The target is a bacterial dienelactone hydrolase domain-containing protein.

Target sequence: MNLVLITDIFGITSGLLEISKQLNAQIIDPYAGVEMHFNDEASAYAYFSENIGLDCYLEILSAKFESLNSATIAIGFSIGASVLWRYAAADTDGKLQRGYCFYGSQIRNYLQLVPNFPLQLILPKFEQHFSVAQLADDLAECKNLTIVKTGSLHGFMNRCSVNYDRQACQKQLQQLQAKYC

Starting minibinder sequence: NPFITPEELEEAKEKAEELENAGKSPEAKELAARIKEALDNPDDDMLDRLRSALRSIYAASDRLEPAFVFAARLLYRVLQPAMARQRRRRRQ

Predicted complex (target, then binder):
Amino acid sequence: MNLVLITDIFGITSGLLEISKQLNAQIIDPYAGVEMHFNDEASAYAYFSENIGLDCYLEILSAKFESLNSATIAIGFSIGASVLWRYAAADTDGKLQRGYCFYGSQIRNYLQLVPNFPLQLILPKFEQHFSVAQLADDLAECKNLTIVKTGSLHGFMNRCSVNYDRQACQKQLQQLQAKYC
Amino acid sequence: NPFITPEELEEAKEKAEELENAGKSPEAKELAARIKEALDNPDDDMLDRLRSALRSIYAASDRLEPAFVFAARLLYRVLQPAMARQRRRRRQ
Repeated sequence: MNLVLITDIFGITSGLLEISKQLNAQIIDPYAGVEMHFNDEASAYAYFSENIGLDCYLEILSAKFESLNSATIAIGFSIGASVLWRYAAADTDGKLQRGYCFYGSQIRNYLQLVPNFPLQLILPKFEQHFSVAQLADDLAECKNLTIVKTGSLHGFMNRCSVNYDRQACQKQLQQLQAKYC
Repeated sequence: NPFITPEELEEAKEKAEELENAGKSPEAKELAARIKEALDNPDDDMLDRLRSALRSIYAASDRLEPAFVFAARLLYRVLQPAMARQRRRRRQ
């Protein structure tokens, strides 16, 4: 099974490269494969917002996915999860078998979309700017969607996040590894 | 082309020159040439040809020079408002 990781605003990091090795997964990032080494989330957010944006990242993702030659599992984090959500509603290729959207907070701005392949939405316990419970309720009847609520915070899979949780992260990775590796 | 302003088109041509200068490999030079050709012929299909060329750059980004891919993103930012106007019109 071909596995693809879709980065958050930090892009490729040493932590993500370890995940890539553990899952034998490819990486799609918004920064042309360059490790950016952002010092903090605010710097990464400012750079992403000024130089990339959600629409450009979606174009990058779409171009990479159109070149796929085998059945693929896609795993997106934060903004990468939101881009995967948007892509899934427009997918016409049939190569993507399942997707995993970890804490894709911008999905709340695209509730009308329906994924064309099975997606699992992994929600954090809390989001600062909106109700996670309301988001889950708004999506309760969405076809092709499974919602998983966690006790974890936004960014728990990313070593660069203040909310990183090594045990919760490894639990998710071990489940993915057991299923696809 | 009814969706791009003269100011946007001129800026796009400037960014296309920067893109051409950043491309060293034969593949990068071919892609830059596609973009310049599209901009030299601003008919109704110009934005579609530019989008196709930019998508080819993104698909190949792992084997292209980072400076070339960065220049392509600057070009996309200039074109994004025009592409958005075209997309909105087509949904109507």

All structures and changes in binding described here are computed predictions, not measurements.

## Mutant 1: position 51

Glutamine in place of Arg51, in helix 3 of the binder, is predicted to be damaging. Neither this mutant nor its parent, the starting design, can be placed reliably on the target, so no particular contact accounts for the difference. The mutation removes a positive charge and shortens the side chain. Arg51 is retained.

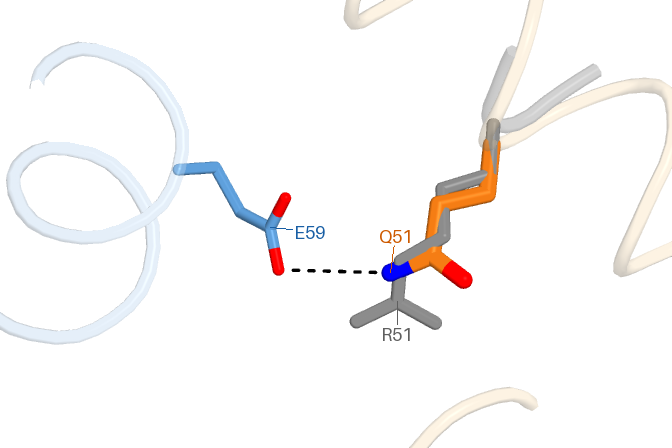
Glutamine (orange) in place of binder Arg51 (gray), with target Glu59 (blue), in the colours used for new, old and target residues in all close-ups. Here and below, any dashes link polar atoms that lie close in one sampled model; the discussion ignores those that don't recur across predictions.

## Mutant 2: position 62

With glutamine in place of Asp62, a loop residue, the binder is predicted to bind more weakly. A short acidic side chain becomes a longer neutral one, but the binding mode is uncertain both before and after, and contacts offer no explanation. The parent is unchanged.

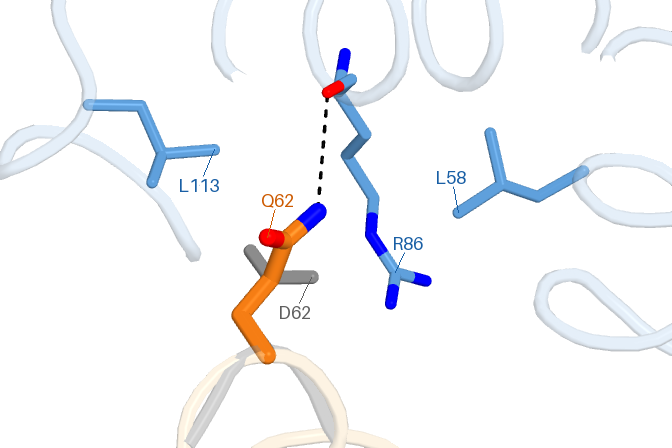
Glutamine in place of binder Asp62, with the parent overlaid on the mutant's pose and target Leu58, Arg86 and Leu113 drawn.

## Mutant 3: positions 59 and 77

Tryptophan in place of Ala59 in binder helix 3, together with asparagine in place of Arg77 in helix 4, is predicted to be deleterious. One mutation adds a bulky ring and the other removes a positive charge. Their effects cannot be separated, and neither design has a well-defined interface to inspect. Both mutations are discarded.

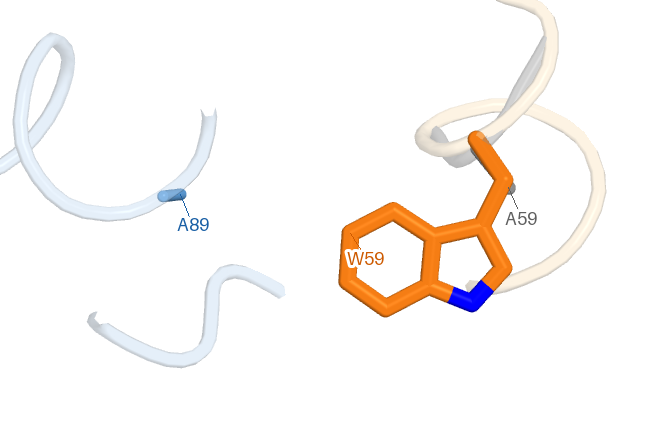
Tryptophan in place of binder Ala59, with the parent overlaid on the mutant's pose and target Ala89 drawn.

## Mutant 4: position 55

Predicted binding weakens with glutamine in place of Arg55, in binder helix 3. Glutamine can form hydrogen bonds but lacks the charge needed for a salt bridge. Whether that matters here is unclear, because the mutant's placement is as unresolved as the parent's. Arg55 stays.

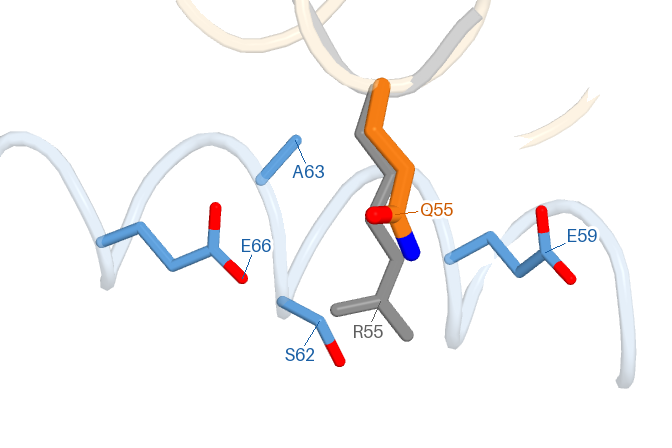
Glutamine in place of binder Arg55, shown with target Glu59, Ser62, Ala63 and Glu66.

## Mutant 5: position 58

Arginine in place of Tyr58 is predicted to be damaging. It exchanges an aromatic ring in binder helix 3 for a flexible, positively charged chain. Neither version docks convincingly, so the loss cannot be traced to a target residue. The starting design remains the parent.

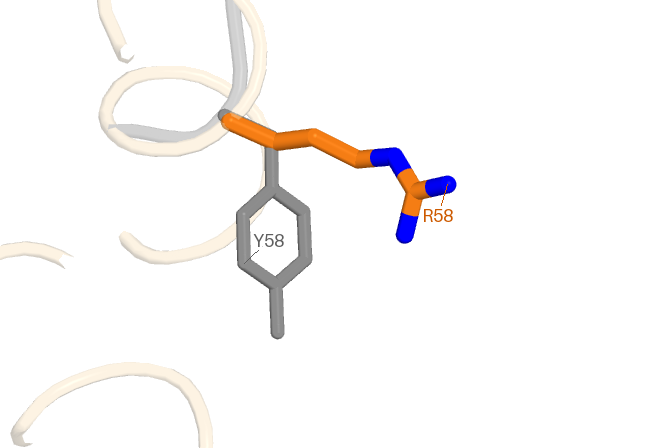
Arginine in place of binder Tyr58, with the parent overlaid on the mutant's pose and no target residue near enough to draw.

## Mutant 6: positions 58 and 76

A binder with leucine in place of Tyr58 and valine in place of Tyr76 is predicted to bind more weakly than the parent. Helices 3 and 4 each give up an aromatic ring and its hydroxyl for a smaller aliphatic group. The complex remains poorly defined, and neither mutation can be singled out as the cause. Both tyrosines are kept.

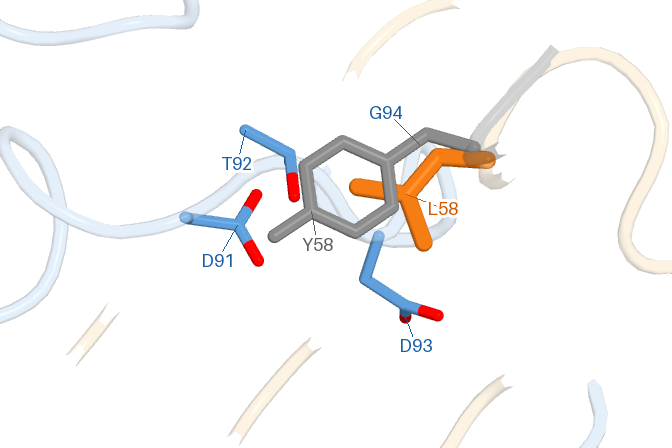
Leucine in place of binder Tyr58, with the parent overlaid on the mutant's pose and target Asp91, Thr92, Asp93 and Gly94 drawn.

## Mutant 7: position 77

In binder helix 4, phenylalanine in place of Arg77 is predicted to be deleterious. The hydrophobic ring has neither the charge nor the hydrogen-bond donors of arginine, although without a dependable model of either complex the cause is unresolved. The mutation is not carried forward.

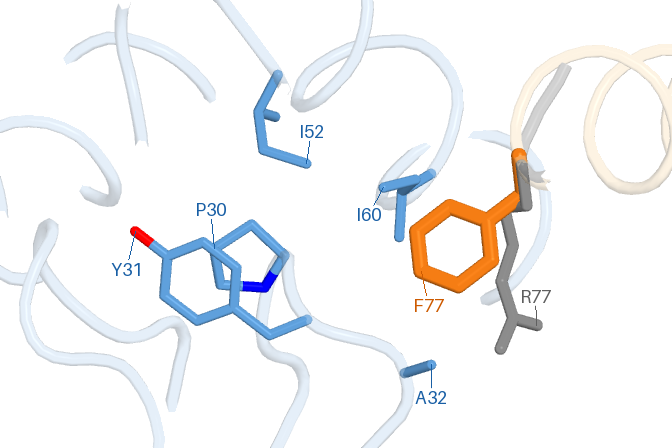
Phenylalanine in place of binder Arg77, with the parent overlaid on the mutant's pose and target Pro30, Tyr31, Ala32, Ile52 and Ile60 drawn.

## Mutant 8: position 61

Aspartate in place of Ser61, in the binder loop after helix 3, is predicted to be highly advantageous. The binder now takes up a well-defined position on the target. Its Tyr58 lies against target Ala63, Lys64 and Ser67, and its Glu65 forms a salt bridge with target Lys64.

Asp61 itself makes no consistent contact with the target, so direct interactions do not explain the gain. The added negative charge may suit the surroundings of target Lys64, or aspartate may favor a useful loop conformation. This mutant becomes the parent.

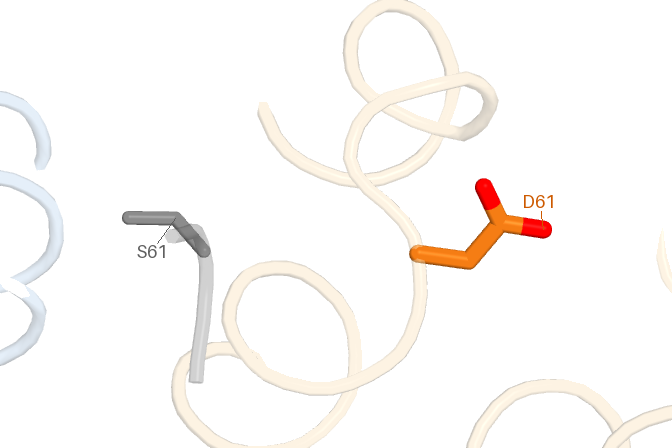
Aspartate in place of binder Ser61, with the previous binder overlaid on the mutant's pose and no target residue near enough to draw.

## Mutant 9: position 65

With methionine in place of Glu65, a binder loop residue, the modelled interface deteriorates sharply. In the parent, Glu65 touches target Ala32 and Lys64 and pairs with the lysine's positive charge, although it also sits near the like charge of target Asp29. The mutant has no reliable binding mode.

Methionine removes both the attraction and the possible repulsion. The outcome suggests that, in this parent, the salt bridge is worth more than the nearby acid costs. Glu65 is retained.

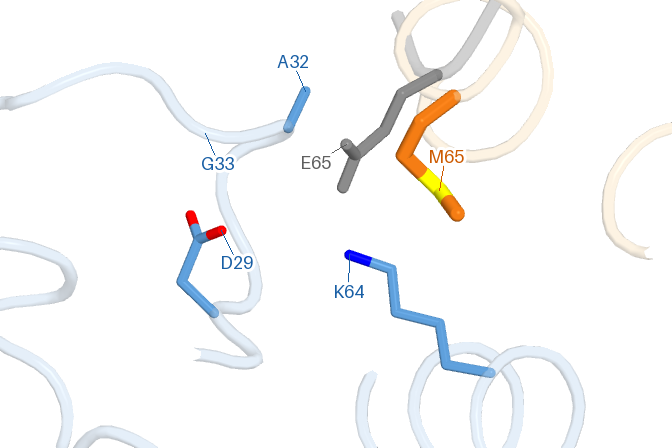
Methionine in place of binder Glu65, with the mutant overlaid on the parent's pose and target Asp29, Ala32, Gly33 and Lys64 drawn.

## Mutant 10: positions 58 and 59

Phenylalanine in place of Tyr58 and valine in place of Ala59, neighbors in binder helix 3, are together predicted to be beneficial. The binder shifts on the target. The ring at position 58 leaves target Ala63, Lys64 and Ser67 for Glu59 and Ile60. Binder Val59 covers target Ala63 and Ser67, whereas the alanine it replaces has no lasting contact.

Other contacts change as well. Binder Arg55 comes to rest against target Glu59, and binder Asp61 now touches target Ala32 and forms a salt bridge with target Lys64. Binder Leu54 loses its contact with target Glu59, while binder Glu65 moves away from target Ala32 and the like-charged Asp29.

A ring without a hydroxyl plausibly suits the nonpolar target Ile60, and valine offers more surface than alanine, but the gain cannot be assigned to either mutation alone. Both pass into the new parent.

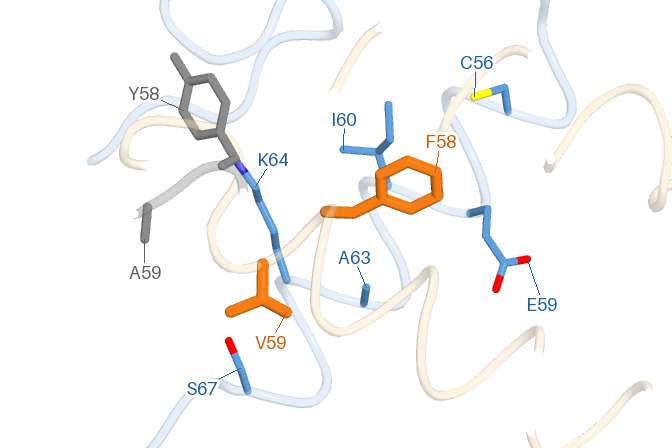
Phenylalanine in place of binder Tyr58 and valine in place of Ala59, with the previous binder overlaid on the mutant's pose and target Cys56, Glu59, Ile60, Ala63, Lys64 and Ser67 drawn.

## Mutant 11: position 76

Leucine in place of Tyr76, in binder helix 4, is predicted to be severely damaging. The parent's tyrosine lies across Asp55, Cys56 and Glu59 on a target helix, and with leucine the binder no longer settles in a defined position. A broad, flat ring with a polar tip probably fits this partly acidic surface better than a shorter, branched hydrocarbon does. The parent keeps Tyr76.

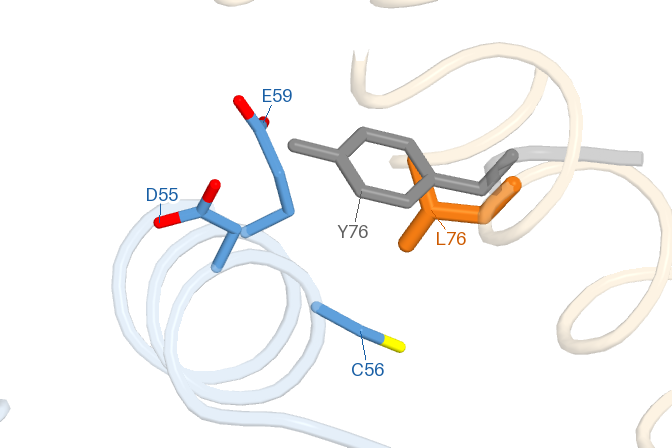
Leucine in place of binder Tyr76, shown with target Asp55, Cys56 and Glu59.

## Mutant 12: positions 55 and 61

With glutamate in place of Arg55 in helix 3 and glycine in place of Asp61 in the following loop, the binder is predicted to bind far more weakly. In the parent, Arg55 forms salt bridges with target Glu59 and Glu66 and touches Ala63, while Asp61 pairs with target Lys64 and touches Ala32. The mutant cannot be positioned with any certainty.

Glutamate would face two acids with a charge of the same sign. Glycine would give up a salt bridge and could loosen the loop. Either or both may be responsible, and neither is adopted.

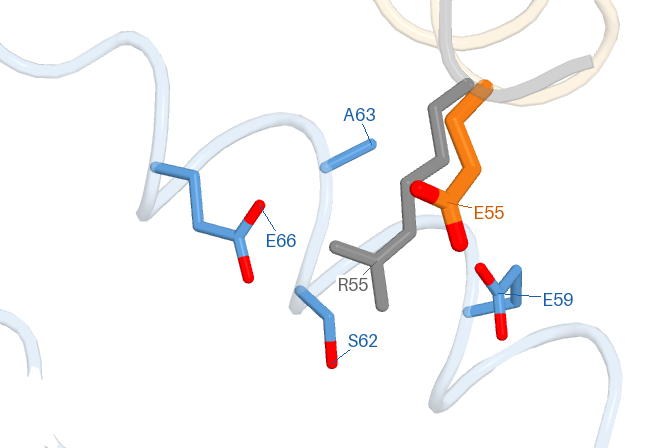
Glutamate in place of binder Arg55, with the mutant overlaid on the parent's pose and target Glu59, Ser62, Ala63 and Glu66 drawn.

## Mutant 13: position 73

Methionine in place of Arg73, in binder helix 4, greatly improves the modelled interface. The arginine donates a hydrogen bond to the backbone of target Pro30 and lies against target Ile52 and Cys56. Methionine keeps only the Cys56 contact and adds one with target Ile60. Elsewhere along the helix, binder Pro66 meets target Val34, binder Phe70 meets target Tyr31, and binder Arg77 meets target Asn51.

This part of the target is largely nonpolar. A flexible, uncharged side chain probably fills it without the cost of burying a charge, which may outweigh the lost hydrogen bond and let the helix seat more fully. Met73 is carried forward.

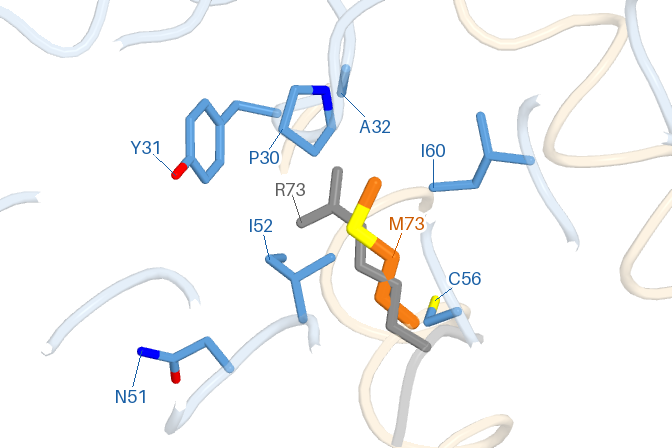
Methionine in place of binder Arg73, shown with target Pro30, Tyr31, Ala32, Asn51, Ile52, Cys56 and Ile60.

## Mutant 14: position 55

Asparagine in place of Arg55, in binder helix 3, is predicted to be strongly deleterious. The arginine runs along target Glu59, Ser62 and Ala63, forms salt bridges with Glu59 and Glu66, and hydrogen-bonds to the Ser62 backbone. Asparagine manages only a hydrogen bond to target Glu59 and contact with Ala63.

Because this mutation is made alone, it isolates the position and suggests that positive charge and long reach are what suit the paired glutamates. That reading also fits the earlier result with glutamine. The parent is unchanged.

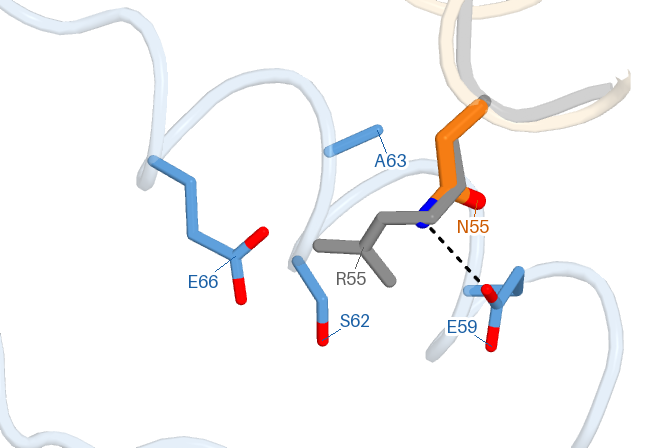
Asparagine in place of binder Arg55, shown with target Glu59, Ser62, Ala63 and Glu66.

## Mutant 15: position 70

Methionine in place of Phe70, in binder helix 4, is predicted to be neutral. Both side chains contact target Tyr31, and methionine also reaches target Tyr47. In addition, binder Met73 touches target Pro30, binder Leu74 touches target Asn51, and binder Arg77 hydrogen-bonds to the backbone of target Glu50.

These extra contacts bring no clear predicted gain, perhaps because they only offset the loss of a rigid aromatic ring. The parent retains Phe70.

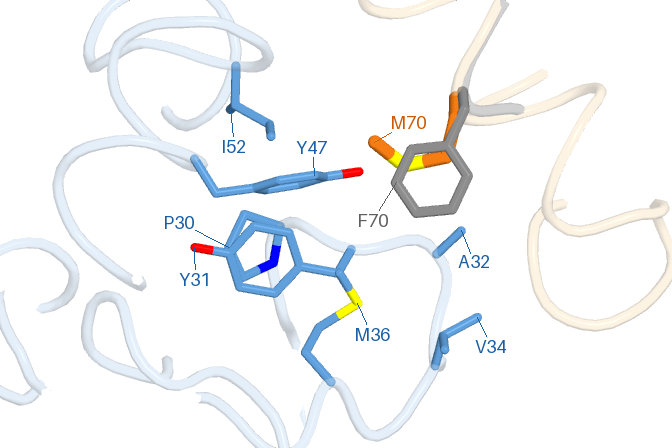
Methionine in place of binder Phe70, shown with target Pro30, Tyr31, Ala32, Val34, Met36, Tyr47 and Ile52.

## Mutant 16: position 6

Glycine in place of Pro6, in binder helix 1, is predicted to be tolerated, with essentially no change in binding. Neither residue engages the target consistently, so added backbone flexibility here probably has little bearing on the interface. Pro6 is kept.

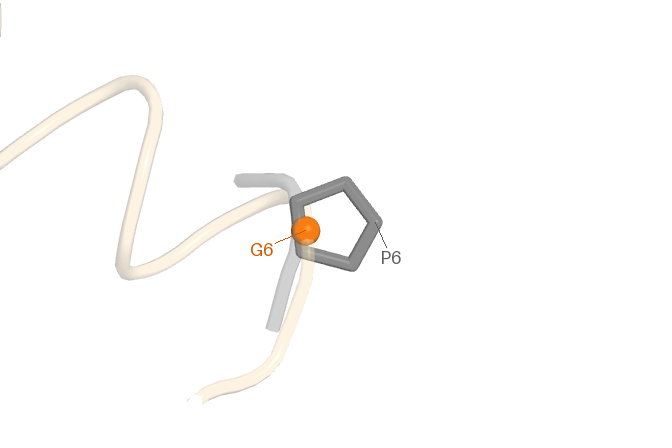
Glycine in place of binder Pro6, with no target residue near enough to draw.

## Best design and interface preferences

The best design is mutant 13, which has a well-defined modelled interface and is predicted to bind far more tightly than the starting design. It carries phenylalanine in place of Tyr58, valine in place of Ala59, aspartate in place of Ser61 and methionine in place of Arg73.

Final sequence: NPFITPEELEEAKEKAEELENAGKSPEAKELAARIKEALDNPDDDMLDRLRSALRSIFVADDRLEPAFVFAAMLLYRVLQPAMARQRRRRRQ

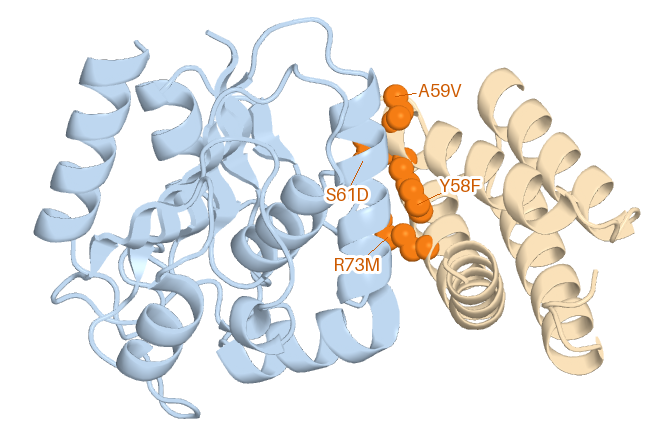
The whole final complex, with the target in pale blue, the binder in pale orange and the side chains that differ from the start as orange spheres.

The predictions favor a binder that lays helices 3 and 4 over the target's helical surface from Asp55 to Ser67 and the neighboring loop from Pro30 to Val34. At the center they favor nonpolar side chains: binder Phe58 and Met73 against target Ile60, and binder Val59 over target Ala63 and Ser67, although Phe58 and Val59 are supported only as a pair. Binder Pro66, Val69 and Phe70 cover target Val34, Ala32 and Tyr31, respectively, and methionine serves about equally well at position 70.

Around this center they favor complementary charges and polar groups. Long, positive side chains at binder positions 51 and 55 pair with target Glu59, and Arg55 also reaches target Glu66. An acid at binder position 61 pairs with target Lys64. The aromatic binder Tyr76 spans target Asp55, Cys56 and Glu59. Binder Arg77 hydrogen-bonds to the backbone of target Ser49 and Ile52, and binder Gln80 to target Asp55.

The predictions argue against shortening or neutralizing binder Arg55, replacing Tyr76 with a smaller aliphatic residue, or leaving arginine at position 73 against the nonpolar patch. They also favor keeping binder Glu65, whose replacement is very damaging in an earlier parent, although it has no steady contact in the final model.